The target was an acyl-CoA thioesterase-like N-terminal HotDog domain-containing protein from an Actinomycetes bacterium.

Target sequence: MTQPEALLLERLAVVLATSPAVPYLGLRGEIVDARVVVTLPGLEQHVGDVSQRSVHGGVLAAFLETAALAMLQAHGSGDPVKALSFTSAFVRPAQVVDTYAAVDVVRIGRRIAHVRVGAWQGDVDNFVATGQGTFSLR

Starting minibinder sequence: DEESLNNYIEELLSIVEDDDDDDDIEDIAWLINELVIHYGEEAAEKALKIIKKKFEESGKEDIFVKVATLAIENYEENDEDVDFSSIIKELLQ

The predicted pose of the binder on its target:
Amino acid sequence: MTQPEALLLERLAVVLATSPAVPYLGLRGEIVDARVVVTLPGLEQHVGDVSQRSVHGGVLAAFLETAALAMLQAHGSGDPVKALSFTSAFVRPAQVVDTYAAVDVVRIGRRIAHVRVGAWQGDVDNFVATGQGTFSLR
Amino acid sequence: DEESLNNYIEELLSIVEDDDDDDDIEDIAWLINELVIHYGEEAAEKALKIIKKKFEESGKEDIFVKVATLAIENYEENDEDVDFSSIIKELLQ
């Protein structure tokens, strides 16, 4: 783990500790395959379809947006961050196991940031969900 | 939804009101680029027409040309579907 990644992970942990959404979601920052990710643990409270035992779509959407906000804040923008719009796509059913999200801060402008999120459970090349967010940096 | 789109447009227009330096032009162009991602092509086209009209009413048509040109260039750099780029080009004529 490089020093910039260790610092980013530390900042992410602080941001997640203060996030109102995190107590229900259970999010944590960790290193997976030498990159900082946000992890949604496989918890029974996240089940949406009991027969398939899959994660509720609303939980996945909240996870993606919360992960995007937390990672953007961890990059040290300095200003409060507010979502102008966030769009989720659910690619395949998510099982009740840990879900990892890589957050790509595509652009940080003066007042606007753009973020992309990809979430997977086993194979990093096979997303269960994706997100795109546009955020105000005020 | 309609409330979300209105808030998005208001944020874009608030940037225009403050000043028009290069950093603001880039932010506005990215907001235009992302309209289709969040709202679909039909709503994005209607929003863009509203935005253009607001620039004209404020005497800032030259700034609209700059941000629209940059939005087209951003699509070309990313190899994205150019259907919305064509709509932007049409509005510049």

All structures were computer models of binder and target together, so every outcome was predicted rather than measured.

The first design put tyrosine in place of Asp18, histidine in place of Ile37 and tyrosine in place of His38 in the binder. It was predicted to destabilize the complex severely, and the starting sequence remained the template, the best design so far. Asp18 had formed a salt bridge with target Arg111, Ile37 had touched target Gln132, and His38 had hydrogen-bonded to target Ser85, Thr87 and Thr134. The variant could not be placed reliably, leaving the cause unclear.

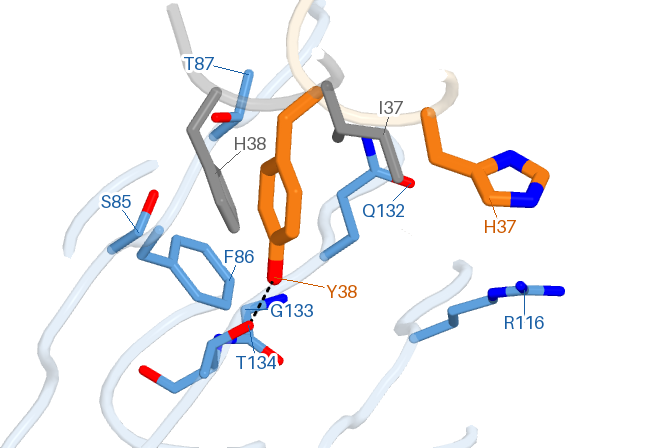
Tyrosine in place of His38 and histidine in place of Ile37, with old side chains gray, new ones orange and target residues, including Ser85, Thr87 and Gln132, blue. Dashes in these pictures mark polar contacts in a single prediction; only those that persist from model to model count as bonds in the text.

Glutamate in place of Ser4 and leucine in place of Ala71 were predicted to stabilize the complex, and both entered the template. Where serine had only grazed the target, Glu4 lay against target Ser85 and hydrogen-bonded to the backbone of neighboring Phe86. Binder Asn7 gained a hydrogen bond to the target's Leu84 backbone, and binder Tyr8 one to target Ser85. Glutamate's reach may have helped, although Leu71, away from the interface, was not tested separately.

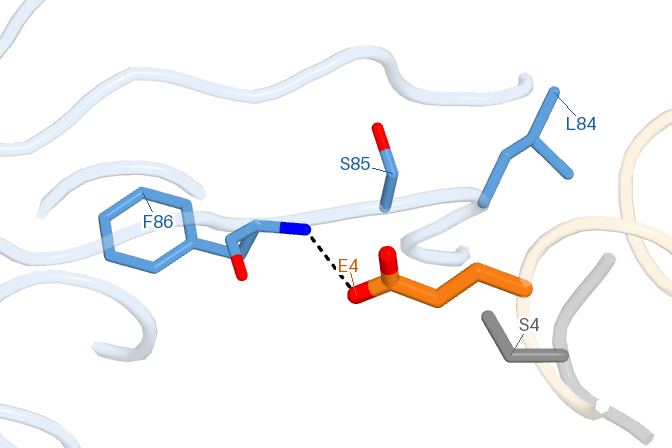
Glutamate in place of Ser4, beside target Leu84, Ser85 and Phe86.

The next design had glutamate in place of both Asp18 and Asp23, and phenylalanine in place of Trp30. Predicted to stabilize the complex, it became the template. Glu18 kept salt bridges to target Arg111 and Arg138, while the longer Glu23 added one to target Arg110. Phe30 retained tryptophan's contacts with target Arg107 and His114 and also met the target's hydrophobic Ile112. Any of these edits could have contributed.

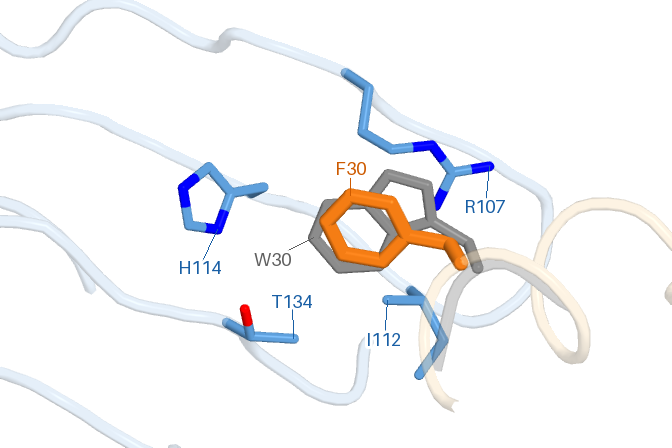
Phenylalanine in place of Trp30, among target Arg107, Ile112 and His114.

With serine in place of Glu4, aspartate in place of Glu18 and methionine in place of Phe30, strong destabilization was predicted. Binder positions 4 and 7 lost their bonds to the target backbone, Asp18 missed target Arg138, and Met30 traded target His114 for Ile108. Binder Asp27 also lost its salt bridge to target Arg107.

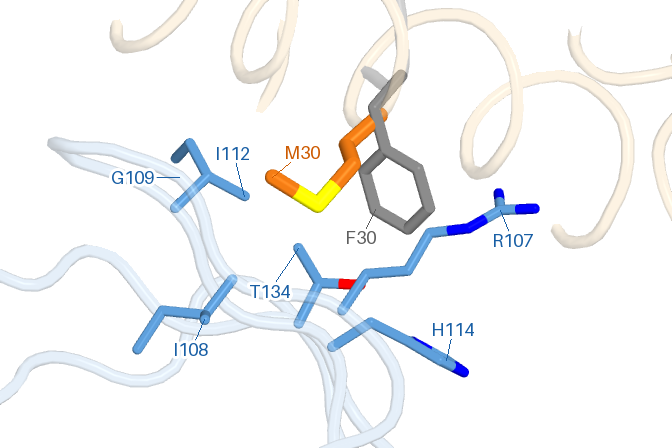
Methionine in place of Phe30, near target Arg107, Ile108 and Ile112.

Asparagine in place of Glu4, tyrosine in place of Asp20 and histidine in place of Asp27 were predicted to destabilize the complex greatly. No dependable arrangement emerged. Asp20 had lacked a steady contact, but Asp27 had paired with target Arg107 and hydrogen-bonded to the target backbone at Arg110 and Arg111, a role probably ill suited to bulkier, mostly neutral histidine.

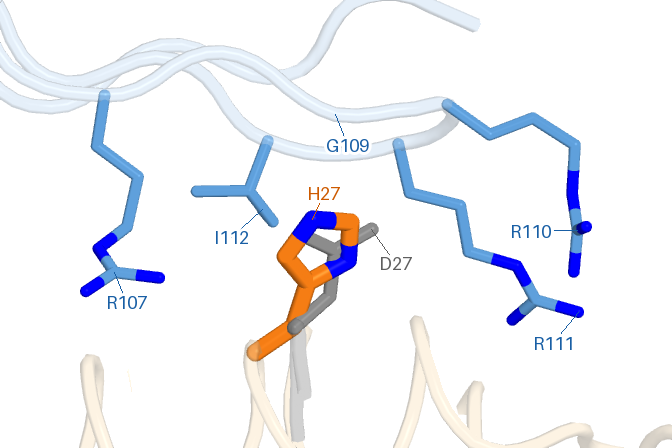
Histidine in place of Asp27, by target Arg107, Arg110 and Arg111.

A design with leucine in place of Glu11, asparagine in place of Asp20 and valine in place of Glu34 was predicted to destabilize the complex sharply. Glu11 had hydrogen-bonded to target Ser136 and Glu34 to target Thr134, bonds that the hydrocarbon replacements could not make. Binder Asn7 also let go of target Leu84, while Asn20 stayed out of contact.

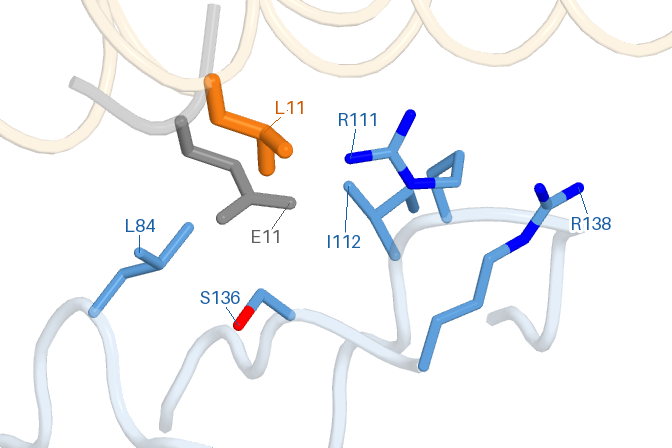
Leucine in place of Glu11, near target Leu84, Ile112 and Ser136.

For serine in place of Tyr8, threonine in place of Glu23 and phenylalanine in place of Leu31, the prediction was a large destabilization. The edits removed a ring that had rested on target Leu84 and Ser85, took away a charge paired with target Arg110, and added bulk beside target Ile112. Without a trustworthy model, their structural effects remained unknown.

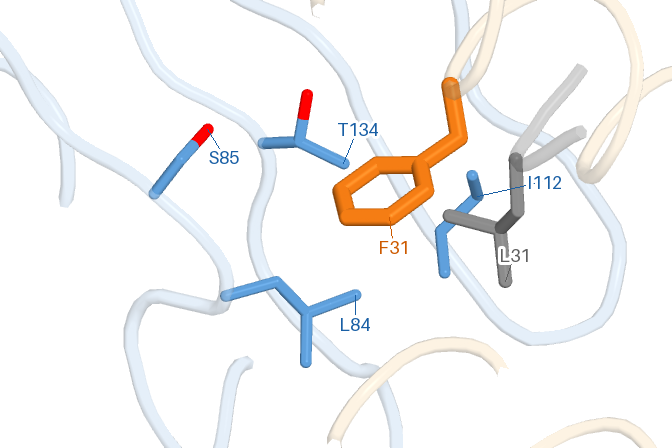
Phenylalanine in place of Leu31, with target Leu84, Ile112 and Thr134.

Aspartate in place of Glu4 and valine in place of Ile15 were predicted to destabilize the complex strongly. Each removed just one carbon, yet Asp4 made no lasting contact, and Val15 kept target Arg111 but lost Ile112. Binder Asn7's bond disappeared too. Keeping the same charge or hydrophobicity was apparently insufficient without the reach.

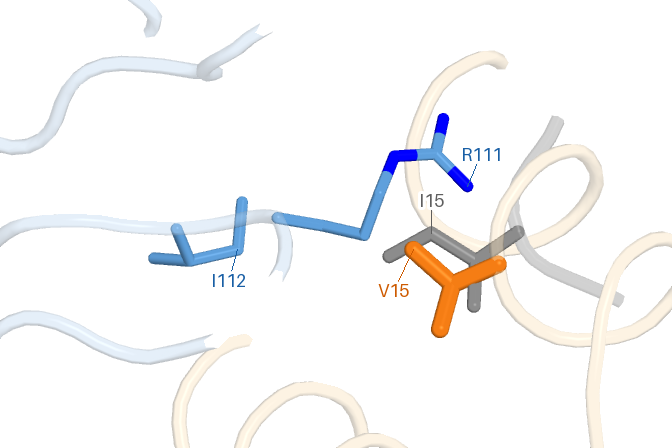
Valine in place of Ile15, beside target Arg111 and Ile112.

Next came methionine in place of Phe30 with lysine in place of Glu34, a pair predicted to destabilize the complex severely. Met30 touched the same residues as phenylalanine had. Lys34 leaned on target His114 instead of bonding to target Thr134, and binder Asn7 lost its bond. A positive charge may also have been unwelcome on this arginine-rich surface.

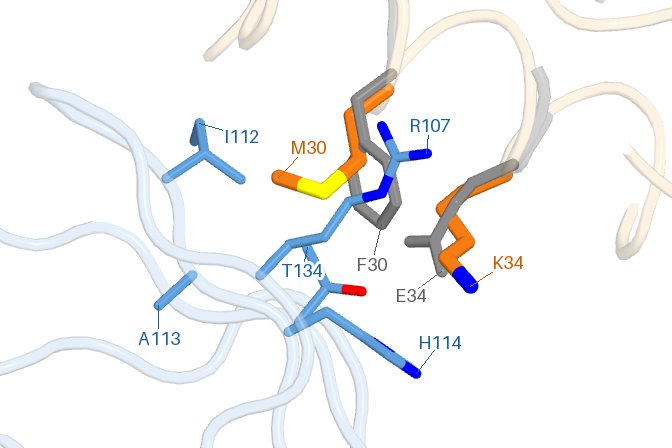
Methionine in place of Phe30 and lysine in place of Glu34, with target Arg107, His114 and Thr134.

Phenylalanine in place of Glu4, valine in place of Tyr8 and glutamine in place of Glu23 were predicted to destabilize the complex. Phe4 covered target Leu84 and Ser85 but lacked glutamate's bond to the backbone, and Val8 found no steady partner. Neutral Gln23 held target Arg110 by a hydrogen bond rather than a salt bridge.

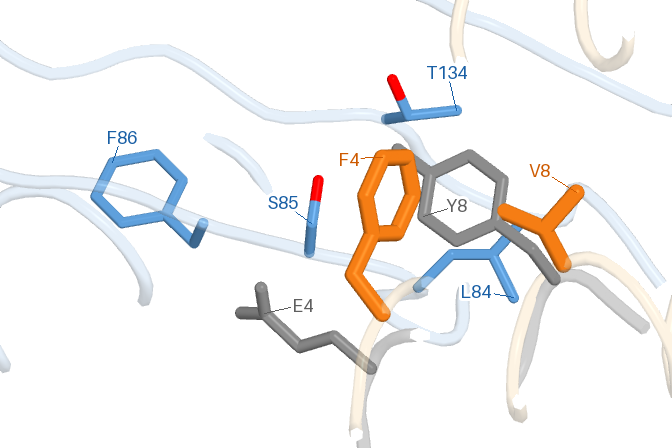
Phenylalanine in place of Glu4 and valine in place of Tyr8, along target Leu84, Ser85 and Phe86.

When phenylalanine stood in place of Tyr8 and lysine in place of Glu34, a much less stable complex was predicted. Phe8 preserved the ring's packing but had no hydroxyl to bond with target Ser85. Lys34 again exchanged target Thr134 for His114, and binder Asn7's bond again vanished. That repetition cast suspicion on lysine, though it was never tried alone.

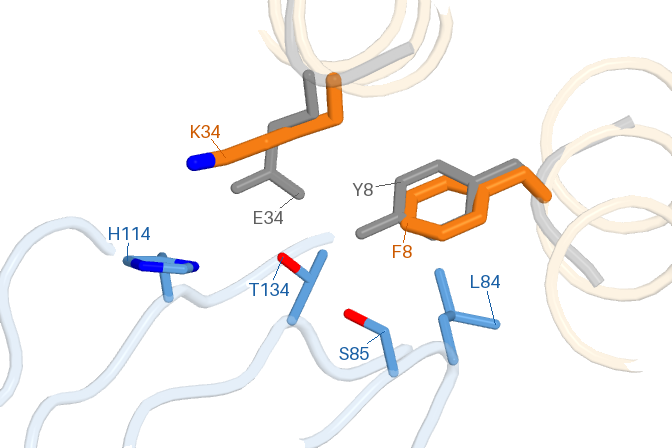
Phenylalanine in place of Tyr8 and lysine in place of Glu34, near target Ser85, His114 and Thr134.

Another design carried aspartate in place of Glu4, asparagine in place of Asp27 and glutamine in place of Glu34, and was predicted to destabilize the complex greatly. Asn27 hydrogen-bonded to target Arg107 but gave up the salt bridge and the bonds to the target's loop backbone, suggesting that this site preferred a carboxylate. Asp4 and Gln34 merely brushed the surface.

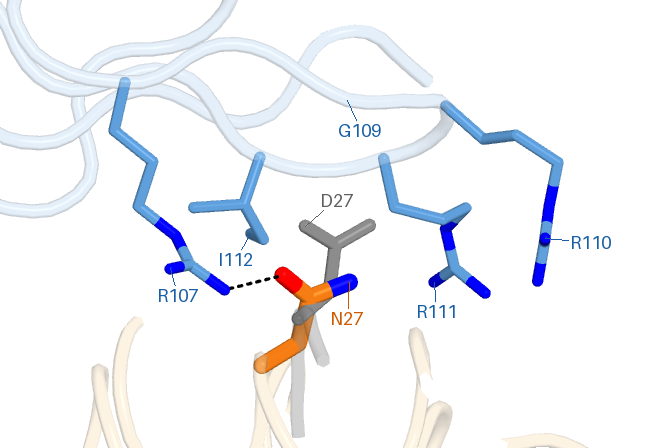
Asparagine in place of Asp27, by target Arg107, Arg110 and Arg111.

Threonine in place of Tyr8, together with tyrosine in place of Glu18, was predicted to destabilize the complex. Threonine had a hydroxyl but seemed too short to reach target Ser85. Uncharged Tyr18 forfeited the salt bridges to target Arg111 and Arg138, and binder Asn7 came away from target Leu84.

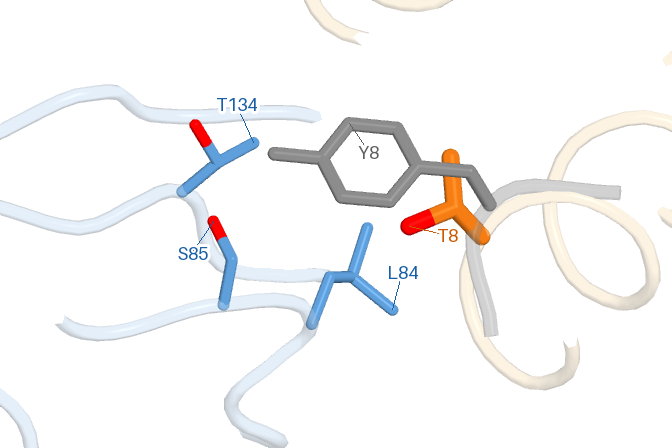
Threonine in place of Tyr8, near target Leu84, Ser85 and Thr134.

Alanine in place of Glu4 and methionine in place of Glu26 brought a large predicted destabilization. Alanine could not supply the side-chain bond to the target's Phe86 backbone, whereas Glu26 had scarcely met target Arg107. Both edits removed negative charge, but the model was too uncertain to establish a cause.

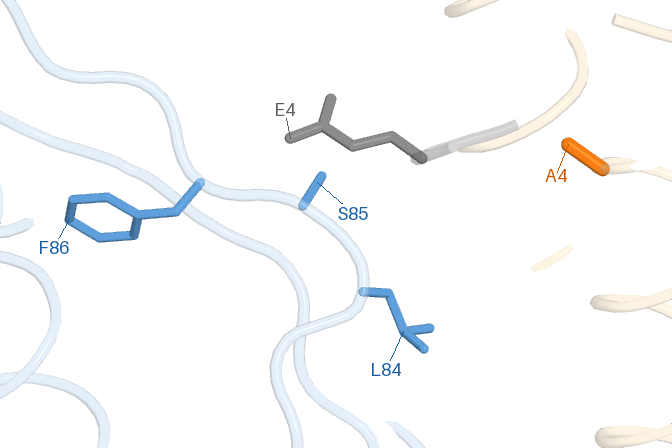
Alanine in place of Glu4, overlaid on the template's pose beside target Leu84, Ser85 and Phe86.

The combination of asparagine in place of Asp27, aspartate in place of Leu31 and proline in place of Glu34 was predicted to destabilize the complex severely. The binder shifted, and Asp31 bonded to target Ser85 and Thr134, whereas leucine had rested on target Ile112. Binder Glu4 and Asn7 lost contacts. Pro34 had no steady partner and may have strained its helix.

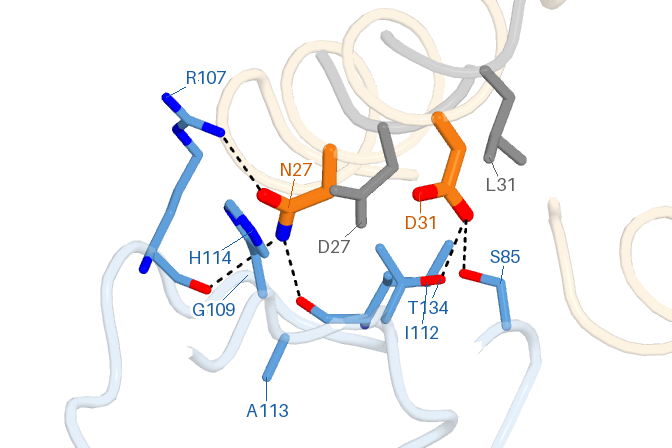
Asparagine in place of Asp27 and aspartate in place of Leu31, with the template overlaid on the new pose near target Ser85, Arg107, Ile112 and Thr134.

Lysine in place of Leu13, leucine in place of His38 and phenylalanine in place of Tyr39 were predicted to stabilize the complex, and all were kept. None of the old residues contacted the target steadily in the template, His38 having lost its starting bonds. Of the new ones, only Leu38 even grazed it, at Ser85, so the contacts did not explain the gain.

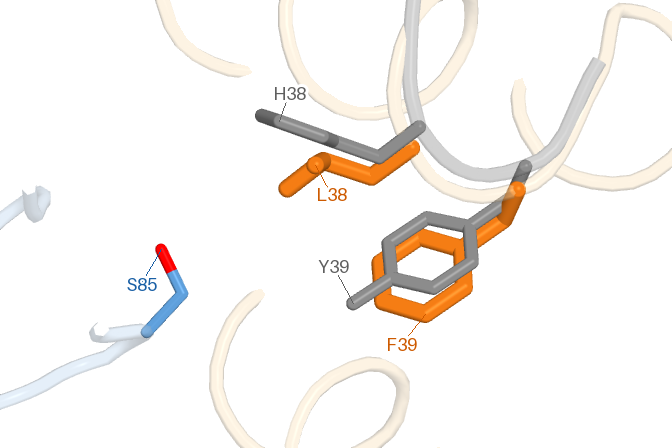
Leucine in place of His38 and phenylalanine in place of Tyr39, near target Ser85.

That design was the best overall, predicted to form a far more stable complex than the starting binder.

Its sequence: DEEELNNYIEELKSIVEEDDDDEDIEDIAFLINELVILFGEEAAEKALKIIKKKFEESGKEDIFVKVATLLIENYEENDEDVDFSSIIKELLQ

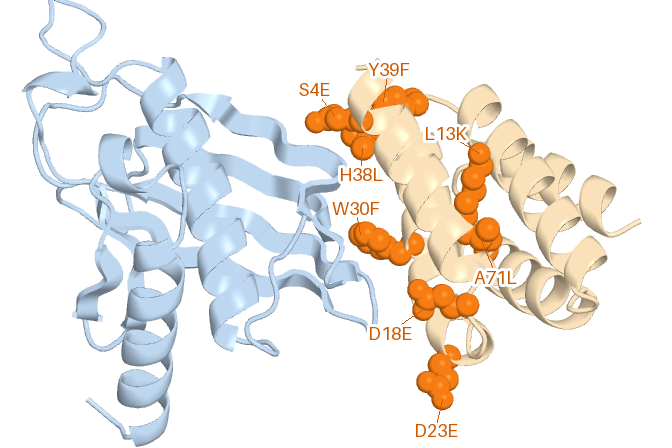
The whole final complex, with the target pale blue, the binder pale orange and side chains that differ from the start as orange spheres.

The predictions favored a binder that met the target's arginines with acidic side chains: Glu18 for target Arg111 and Arg138, and Asp20, Glu23 and Asp24 for target Arg110. Binder Asp27 engaged both target Arg107 and the adjoining loop backbone. Hydrophobic Ile15, Phe30 and Leu31 of the binder gathered around target Ile112. Along the target's strands, the models favored side chains long enough to hydrogen-bond: binder Glu4 and Asn7 to the backbone, Tyr8 to target Ser85, Glu11 to target Ser136 and Glu34 to target Thr134.

Because edits always came in groups, these individual preferences remained inferences. With that limit, the predictions argued against shortening binder positions 4, 8 or 15, removing the hydroxyl at 8, placing methionine at 30, replacing leucine at 31, or giving up the negative charge at 4, 11, 18, 23, 27 or 34.